The target is a DUF5678 domain-containing protein from unclassified Caudoviricetes, or possibly one domain of it.

Target sequence: METIFKKERAYFEKKLPEFLKDHRNQIVAIEDEHVIGFFQSMDEALENLIYEMHKKPGTFIVQKVIPLEEELAVVTRVHF

Starting nanobody, numbered sequentially along the chain: QVQLQESGGGLVQAGGSLRLSCAASGSTSSIRIIGWYRQAPGKQRELLASISSRGRTLYADSVKDRFTISRDNAKNTVYLQINSLKPEDTAVYYCNSLSFSPGPWLEQYWGQGTQVTVSS

The predicted pose of the binder on its target:
Amino acid sequence: METIFKKERAYFEKKLPEFLKDHRNQIVAIEDEHVIGFFQSMDEALENLIYEMHKKPGTFIVQKVIPLEEELAVVTRVHF
Amino acid sequence: QVQLQESGGGLVQAGGSLRLSCAASGSTSSIRIIGWYRQAPGKQRELLASISSRGRTLYADSVKDRFTISRDNAKNTVYLQINSLKPEDTAVYYCNSLSFSPGPWLEQYWGQGTQVTVSS
Repeated sequence: METIFKKERAYFEKKLPEFLKDHRNQIVAIEDEHVIGFFQSMDEALENLIYEMHKKPGTFIVQKVIPLEEELAVVTRVHF
Repeated sequence: QVQLQESGGGLVQAGGSLRLSCAASGSTSSIRIIGWYRQAPGKQRELLASISSRGRTLYADSVKDRFTISRDNAKNTVYLQINSLKPEDTAVYYCNSLSFSPGPWLEQYWGQGTQVTVSS
């Protein structure tokens, strides 16, 4: 259970240098090993994925496109 | 962690109405979408309506002219007004939240359900 989305997270990290070129600070949505969209905010992403694209929760991840070192700095208060 | 508690179900005659409530507690700021589902015996759970944190709503075609979803942010409560009830609306009604977890992914939380029984 804790390892769901390992494939999608790995794909995100592999593609991140490419995403940063044109999509910095956007939200990327990933299903399996492909991008399903880029969005301006988490709420926009979720509304589009659920209401327009009819994706099921639990089949995709949404992730802000920022350098990994910035992501780690933001998560300091959250238990891992 | 989000906890959801449904209420407002009961026995009602055909043509009647009920207002169901879904009270949320815990990490309520993480909630992005609240949905109402129902499940009749022997059937799959089906989505009826949902409301996003920004107020966007969606209805299943089967209920869109009879059901209305709404939200009271001060009470952390989402309502489902269910009108013109028919015997085929008999089911357990569940609310569900789609919420951010401590990680960057989404988690679903479910209430225990409230029974709605519509007599002919």

Every structure and outcome here is a computed view of the interface, not a laboratory measurement.

The first design makes the substitution L106V in the binder's CDR3, where leucine rests against the target's L46 and F60. The predicted consequence for complex formation is essentially no difference, so the starting sequence remains the template, the best design so far. Valine only grazes the target's L46 and V62, while the binder's I33 picks up a contact with L46, which may offset the shorter side chain.

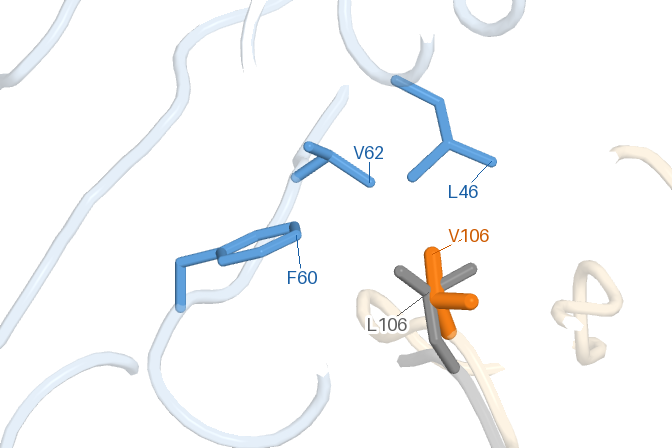
L106V is shown near the target's L46, F60 and V62, with the old side chain gray, the new one orange and target residues blue. Dashes in these pictures mark polar contacts in a single prediction; the description keeps to bonds found in a majority of the models.

P102L replaces a CDR3 proline that has no steady contact with the target. Set against the template, this variant is predicted to bind better, and it becomes the new template. Leucine makes no lasting contact either, but the binder's F100 now reaches the target's V62. The benefit is probably indirect: removing the proline ring frees the backbone and may let the loop settle differently.

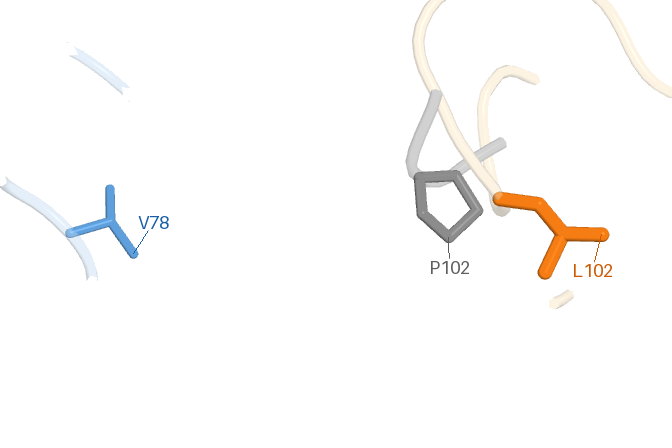
P102L is shown with the target's V78.

In CDR2, L58R puts a positive charge in place of a leucine that lies against the target's Y51. Once it is made, the binder is expected to grip more loosely, and the template stands. Arginine forms a salt bridge with the target's E47, but the pose shifts. Although the binder's L47 and S50 now lean on Y51, it loses the S50 hydrogen bond to that tyrosine, the R32 salt bridge to the target's D43 and the I33 contact with the target's I50. The new charge pair apparently costs more than it returns.

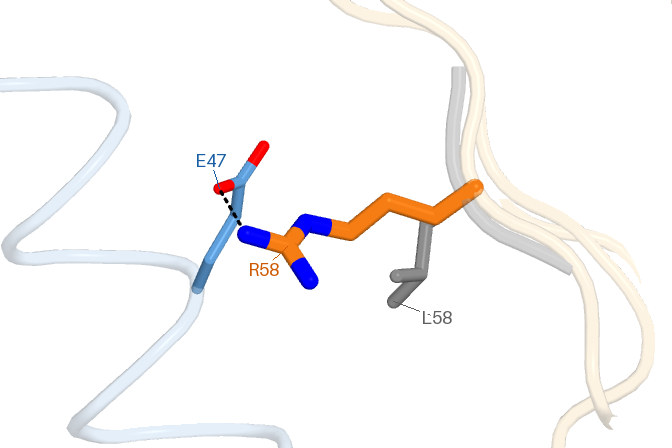
L58R is shown with the target's E47, with the old binder laid onto the new pose.

P104D changes a CDR3 proline that just brushes the target's V62 and Q63. The modelled effect on complex formation is a loss, so proline stays. Aspartate sits against the target's M42, and the binder's W105 gains a contact with the target's R9. A likely problem is that the carboxylate gives up some surrounding water to lie beside a methionine, which cannot balance its charge.

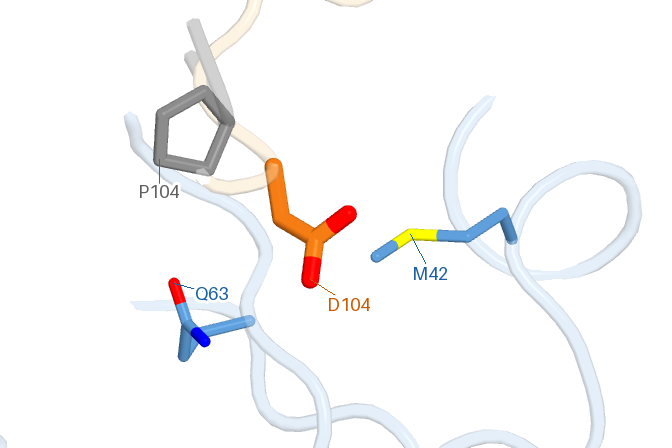
P104D is shown with the target's M42 and Q63.

Further along CDR3, Q108L replaces a glutamine that touches the target's P57. Compared with the template, its predicted binding is inferior, and it is dropped. Leucine finds no steady partner and the pose moves. The binder's F100 leaves the target's L46 and V62, while the binder's L106 trades F60 for V62. Glutamine may help position the loop in a way that a more hydrophobic residue does not.

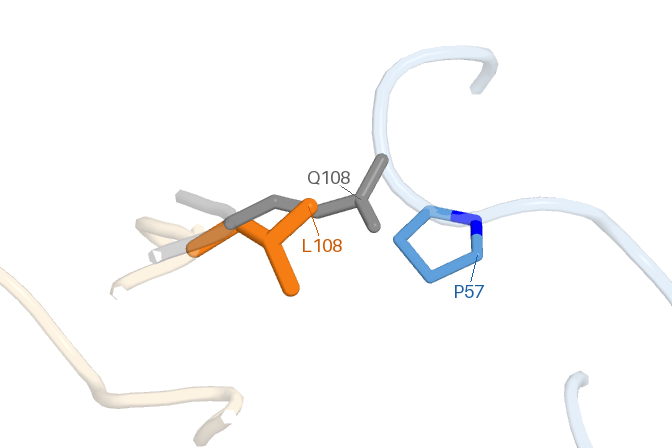
Q108L is shown with the target's P57.

F100L alters a CDR3 phenylalanine that contacts the target's M42, L46 and V62. With this substitution the binder is predicted to hold the target more tightly, and it joins P102L in the template. Leucine keeps only the M42 contact, so the contacts alone do not explain the gain. Perhaps a smaller, nonaromatic side chain fits this hydrophobic patch more comfortably.

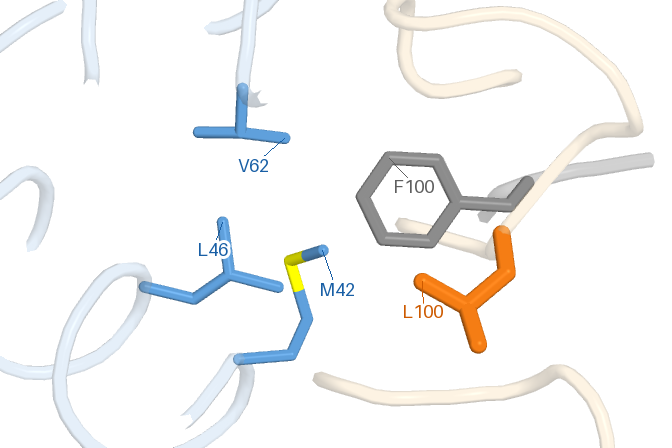
F100L is shown with the target's M42, L46 and V62.

L58R is now made in the updated template, again replacing the leucine beside the target's Y51. The computed result is a loss in binding, and leucine is kept. Arginine pairs with both E47 and E52 of the target, but the pose shifts once more. Despite some new contacts, the binder's I33 leaves the target's I50, and its S50 and S52 lose their hydrogen bonds to Y51 and E47. In both backgrounds, reaching the acidic residues seems to pull the binder out of a better arrangement.

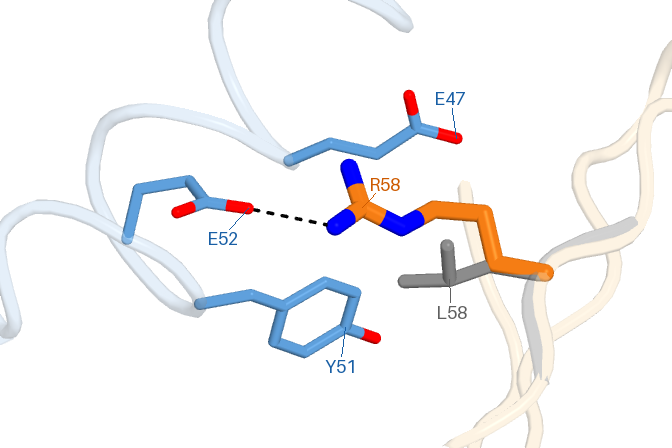
L58R is shown with the target's E47, Y51 and E52, with the old binder laid onto the new pose.

R54S shortens a CDR2 arginine that lies along the target's D43 and forms a salt bridge with its E47. Against the template, predicted binding is far inferior, and the substitution is discarded. No reliable pose emerges, so serine's contacts cannot be described. Arginine's reach and positive charge probably help locate the binder on this acidic stretch of helix.

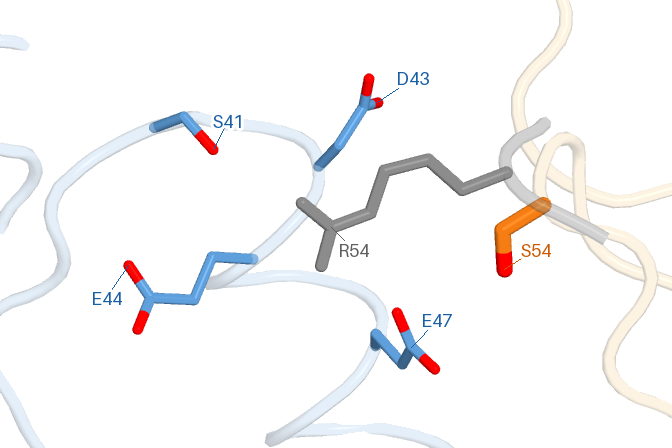
R54S is shown with the target's S41, D43, E44 and E47.

L58A trims the binder's leucine beside the target's Y51 to a methyl group. The resulting binder is expected to grip about as tightly as the template, which is unchanged. Alanine still touches Y51. Together with the arginine designs, this suggests that a modest nonpolar contact is enough here, whereas a long, charged side chain disturbs the pose.

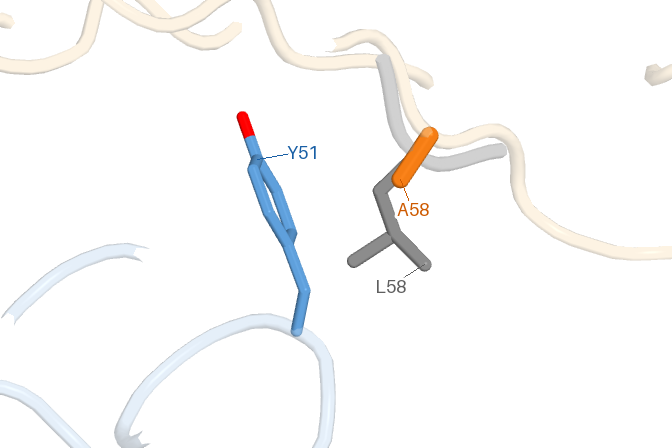
L58A is shown with the target's Y51.

S50L replaces a CDR2 serine that hydrogen bonds to the target's Y51. The predicted consequence is weaker complex formation, so serine remains. Leucine contacts the target's P57 in a shifted pose. The binder's P104 gains a backbone hydrogen bond with the target's K64, and its R56 pairs with E47, but its S52 and S53 lose their hydrogen bonds to the target's E47 and D43. Leucine is probably too bulky for the space beside Y51.

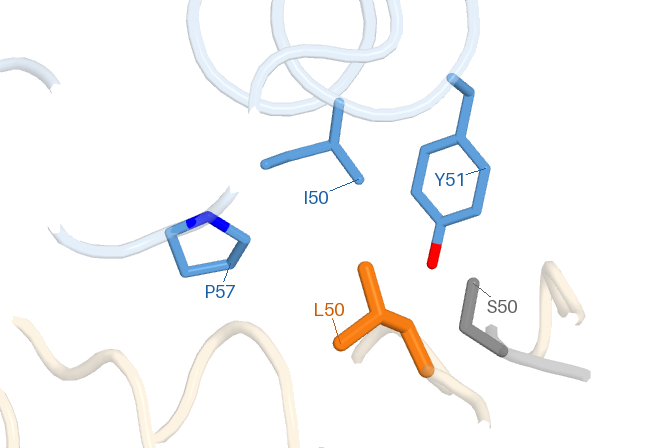
S50L is shown with the target's I50, Y51 and P57.

L106I swaps the binder's leucine, which touches the target's L46 and F60, for its isomer. This variant is modelled as binding less well than the template and is set aside. Isoleucine keeps L46 but exchanges F60 for V62, and the binder's R56 moves its salt bridge from the target's E52 to E47. Side-chain shape may matter, but valine also gave up F60 in an earlier template without a predicted penalty, so that contact alone does not explain the loss.

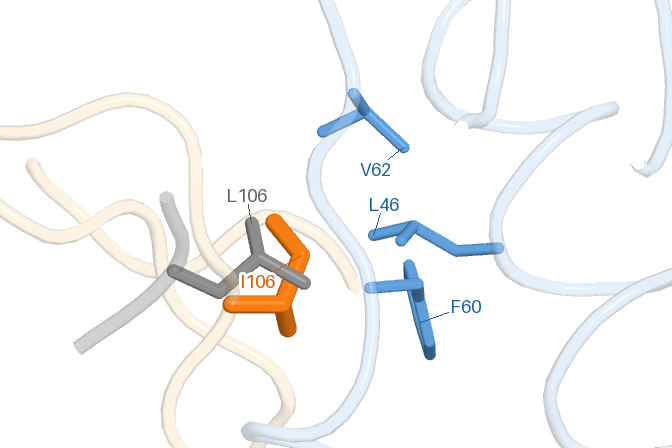
L106I is shown with the target's L46, F60 and V62.

P104G removes the ring from a binder proline that, in the current template, touches the target's I61 and makes a backbone-to-backbone hydrogen bond with V62. Once it is made, the expected grip is tighter, and the substitution is carried forward. Glycine keeps the V62 bond, and the binder's neighboring G103 adds a backbone hydrogen bond to the target's Q63. In CDR2, R54 gains the target's E44, while S52 loses a backbone bond to Y51. Glycine's flexibility plausibly lets CDR3 follow the target's strand without introducing the charge that aspartate brought.

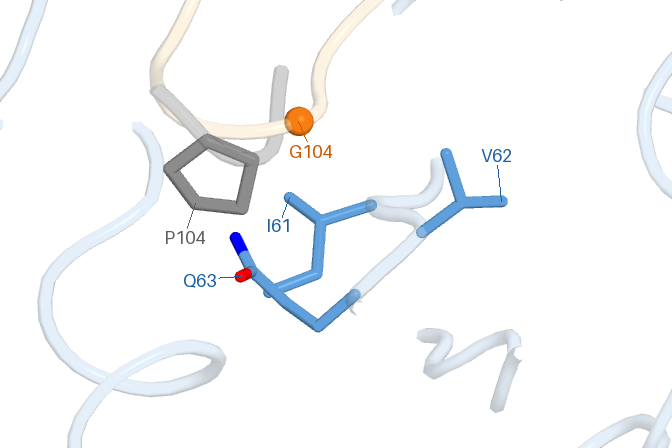
P104G is shown with the target's I61, V62 and Q63.

S50A takes away the binder hydroxyl that hydrogen bonds to the target's Y51. The computed effect on complex formation is negligible, and the template keeps serine. Alanine nestles against Y51, the binder's S52 regains its backbone bond to that residue, and its R54 and R56 add contacts with the target's E47. Given the leucine result, small size appears to matter more than the hydroxyl.

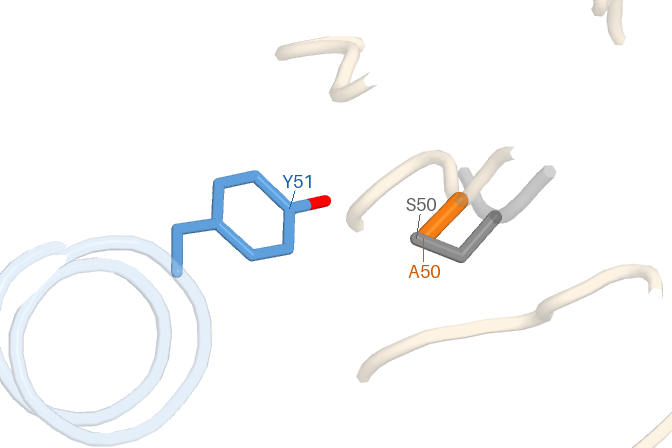
S50A is shown with the target's Y51.

In CDR1, S29M lengthens a serine with no steady target contact. Its predicted binding is indistinguishable from the template's, and it is not adopted. Methionine also finds no lasting partner, although the binder's S52 recovers its backbone bond to the target's Y51. The position probably lies too far outside the interface for the added hydrophobic surface to help.

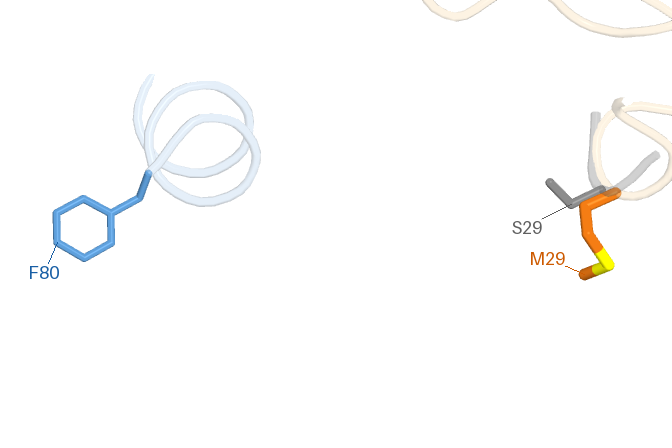
S29M is shown with the target's F80.

R54S is next made in the template carrying G104, where the arginine touches the target's D43 and E44 and pairs with E47. The binder is predicted to grip more loosely, so arginine stays. This time there is a pose to examine: the binder's S54 and S52 both hydrogen bond to D43, but its I33 leaves the target's I50 and Y51, and its S50 loses the bond to Y51. A short, neutral side chain seems unable to replace the salt bridge in either background.

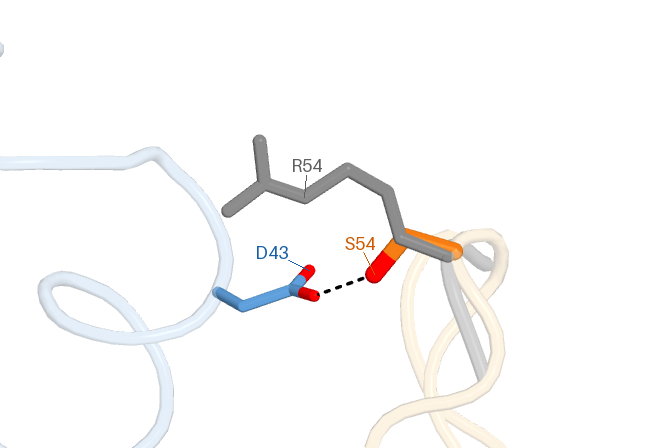
R54S is shown with the target's D43, with the old binder laid onto the new pose.

L106P replaces a binder leucine that now touches the target's L46, I50, P57 and F60. The modelled consequence for complex formation is a large loss, and the template is retained. Proline keeps only F60, while the binder's W105 gains the target's I61. Unlike valine and isoleucine, proline loses touch with L46, and it also restricts the backbone. Either could contribute to the size of the drop.

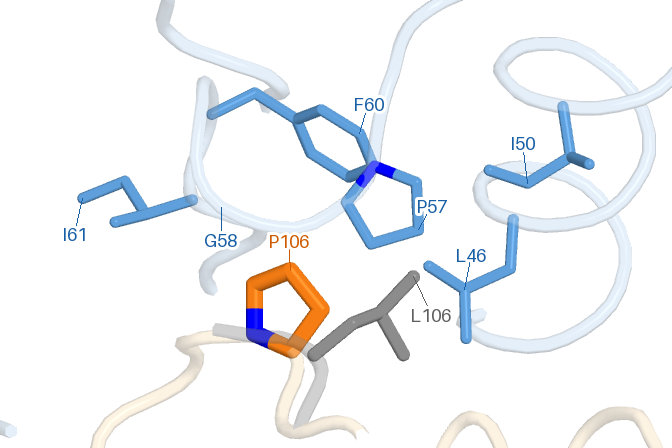
L106P is shown with the target's L46, I50, P57, G58, F60 and I61.

L98W enlarges a CDR3 leucine that rests on the target's P57. Set against the template, the variant has inferior predicted binding and is not kept. Tryptophan still touches P57, and CDR2 gains contacts with the target's E47 and E52, but the binder's I33 loses Y51 and its L106 loses the target's I50. The large ring probably crowds neighboring side chains away from their partners.

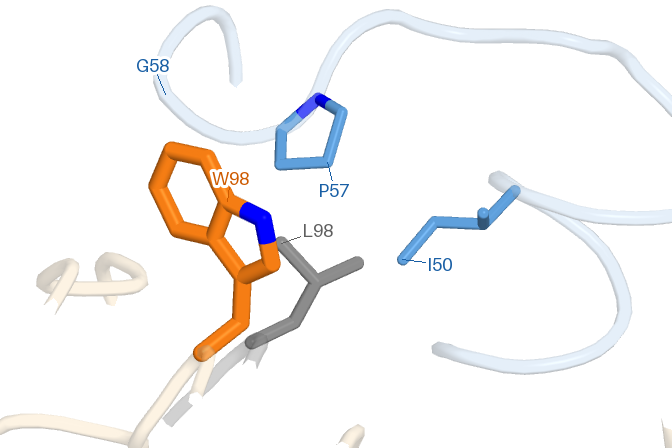
L98W is shown with the target's I50, P57 and G58.

The best design overall carries F100L, P102L and P104G, all in CDR3. It is predicted to bind far better than the starting nanobody, and its modelled interface is moderately confident.

Final sequence: QVQLQESGGGLVQAGGSLRLSCAASGSTSSIRIIGWYRQAPGKQRELLASISSRGRTLYADSVKDRFTISRDNAKNTVYLQINSLKPEDTAVYYCNSLSLSLGGWLEQYWGQGTQVTVSS

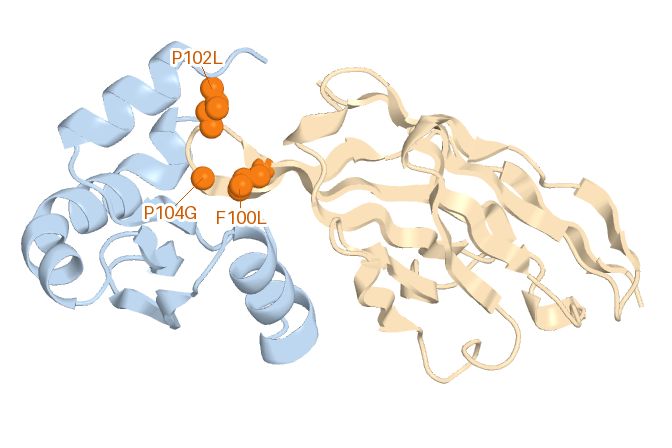
The final complex is shown with the target pale blue, the binder pale orange and the side chains that differ from the start as orange spheres.

Against this target, the predictions favor a polar CDR2 facing the acidic helix. The binder's R54 pairs with the target's E47, and replacing it with serine weakens predicted binding in both backgrounds. The binder's S52, S53 and R56, none of them varied, engage the target's E47, D43 and E52, respectively. Beside the target's Y51, the models prefer serine or alanine at binder position 50 and leucine or alanine at 58.

On the hydrophobic surface, they favor medium-sized aliphatic side chains: the binder's L98 on the target's P57, L100 on M42 and V62, and L106 among L46, I50, P57 and F60. The binder's unchanged I33 adds contacts with I50 and Y51, and its W105 with F5. Within CDR3, leucine is preferred to proline at 102, and glycine at 104 allows backbone bonding along the target's V62 and Q63.

The predictions argue against extra bulk at binder positions 50 and 98, arginine at 58, aspartate at 104, isoleucine or especially proline at 106, and leucine in place of Q108. Overall, they favor a CDR3 that fits closely while leaving the CDR2 network in place, rather than new contacts gained by displacing the binder.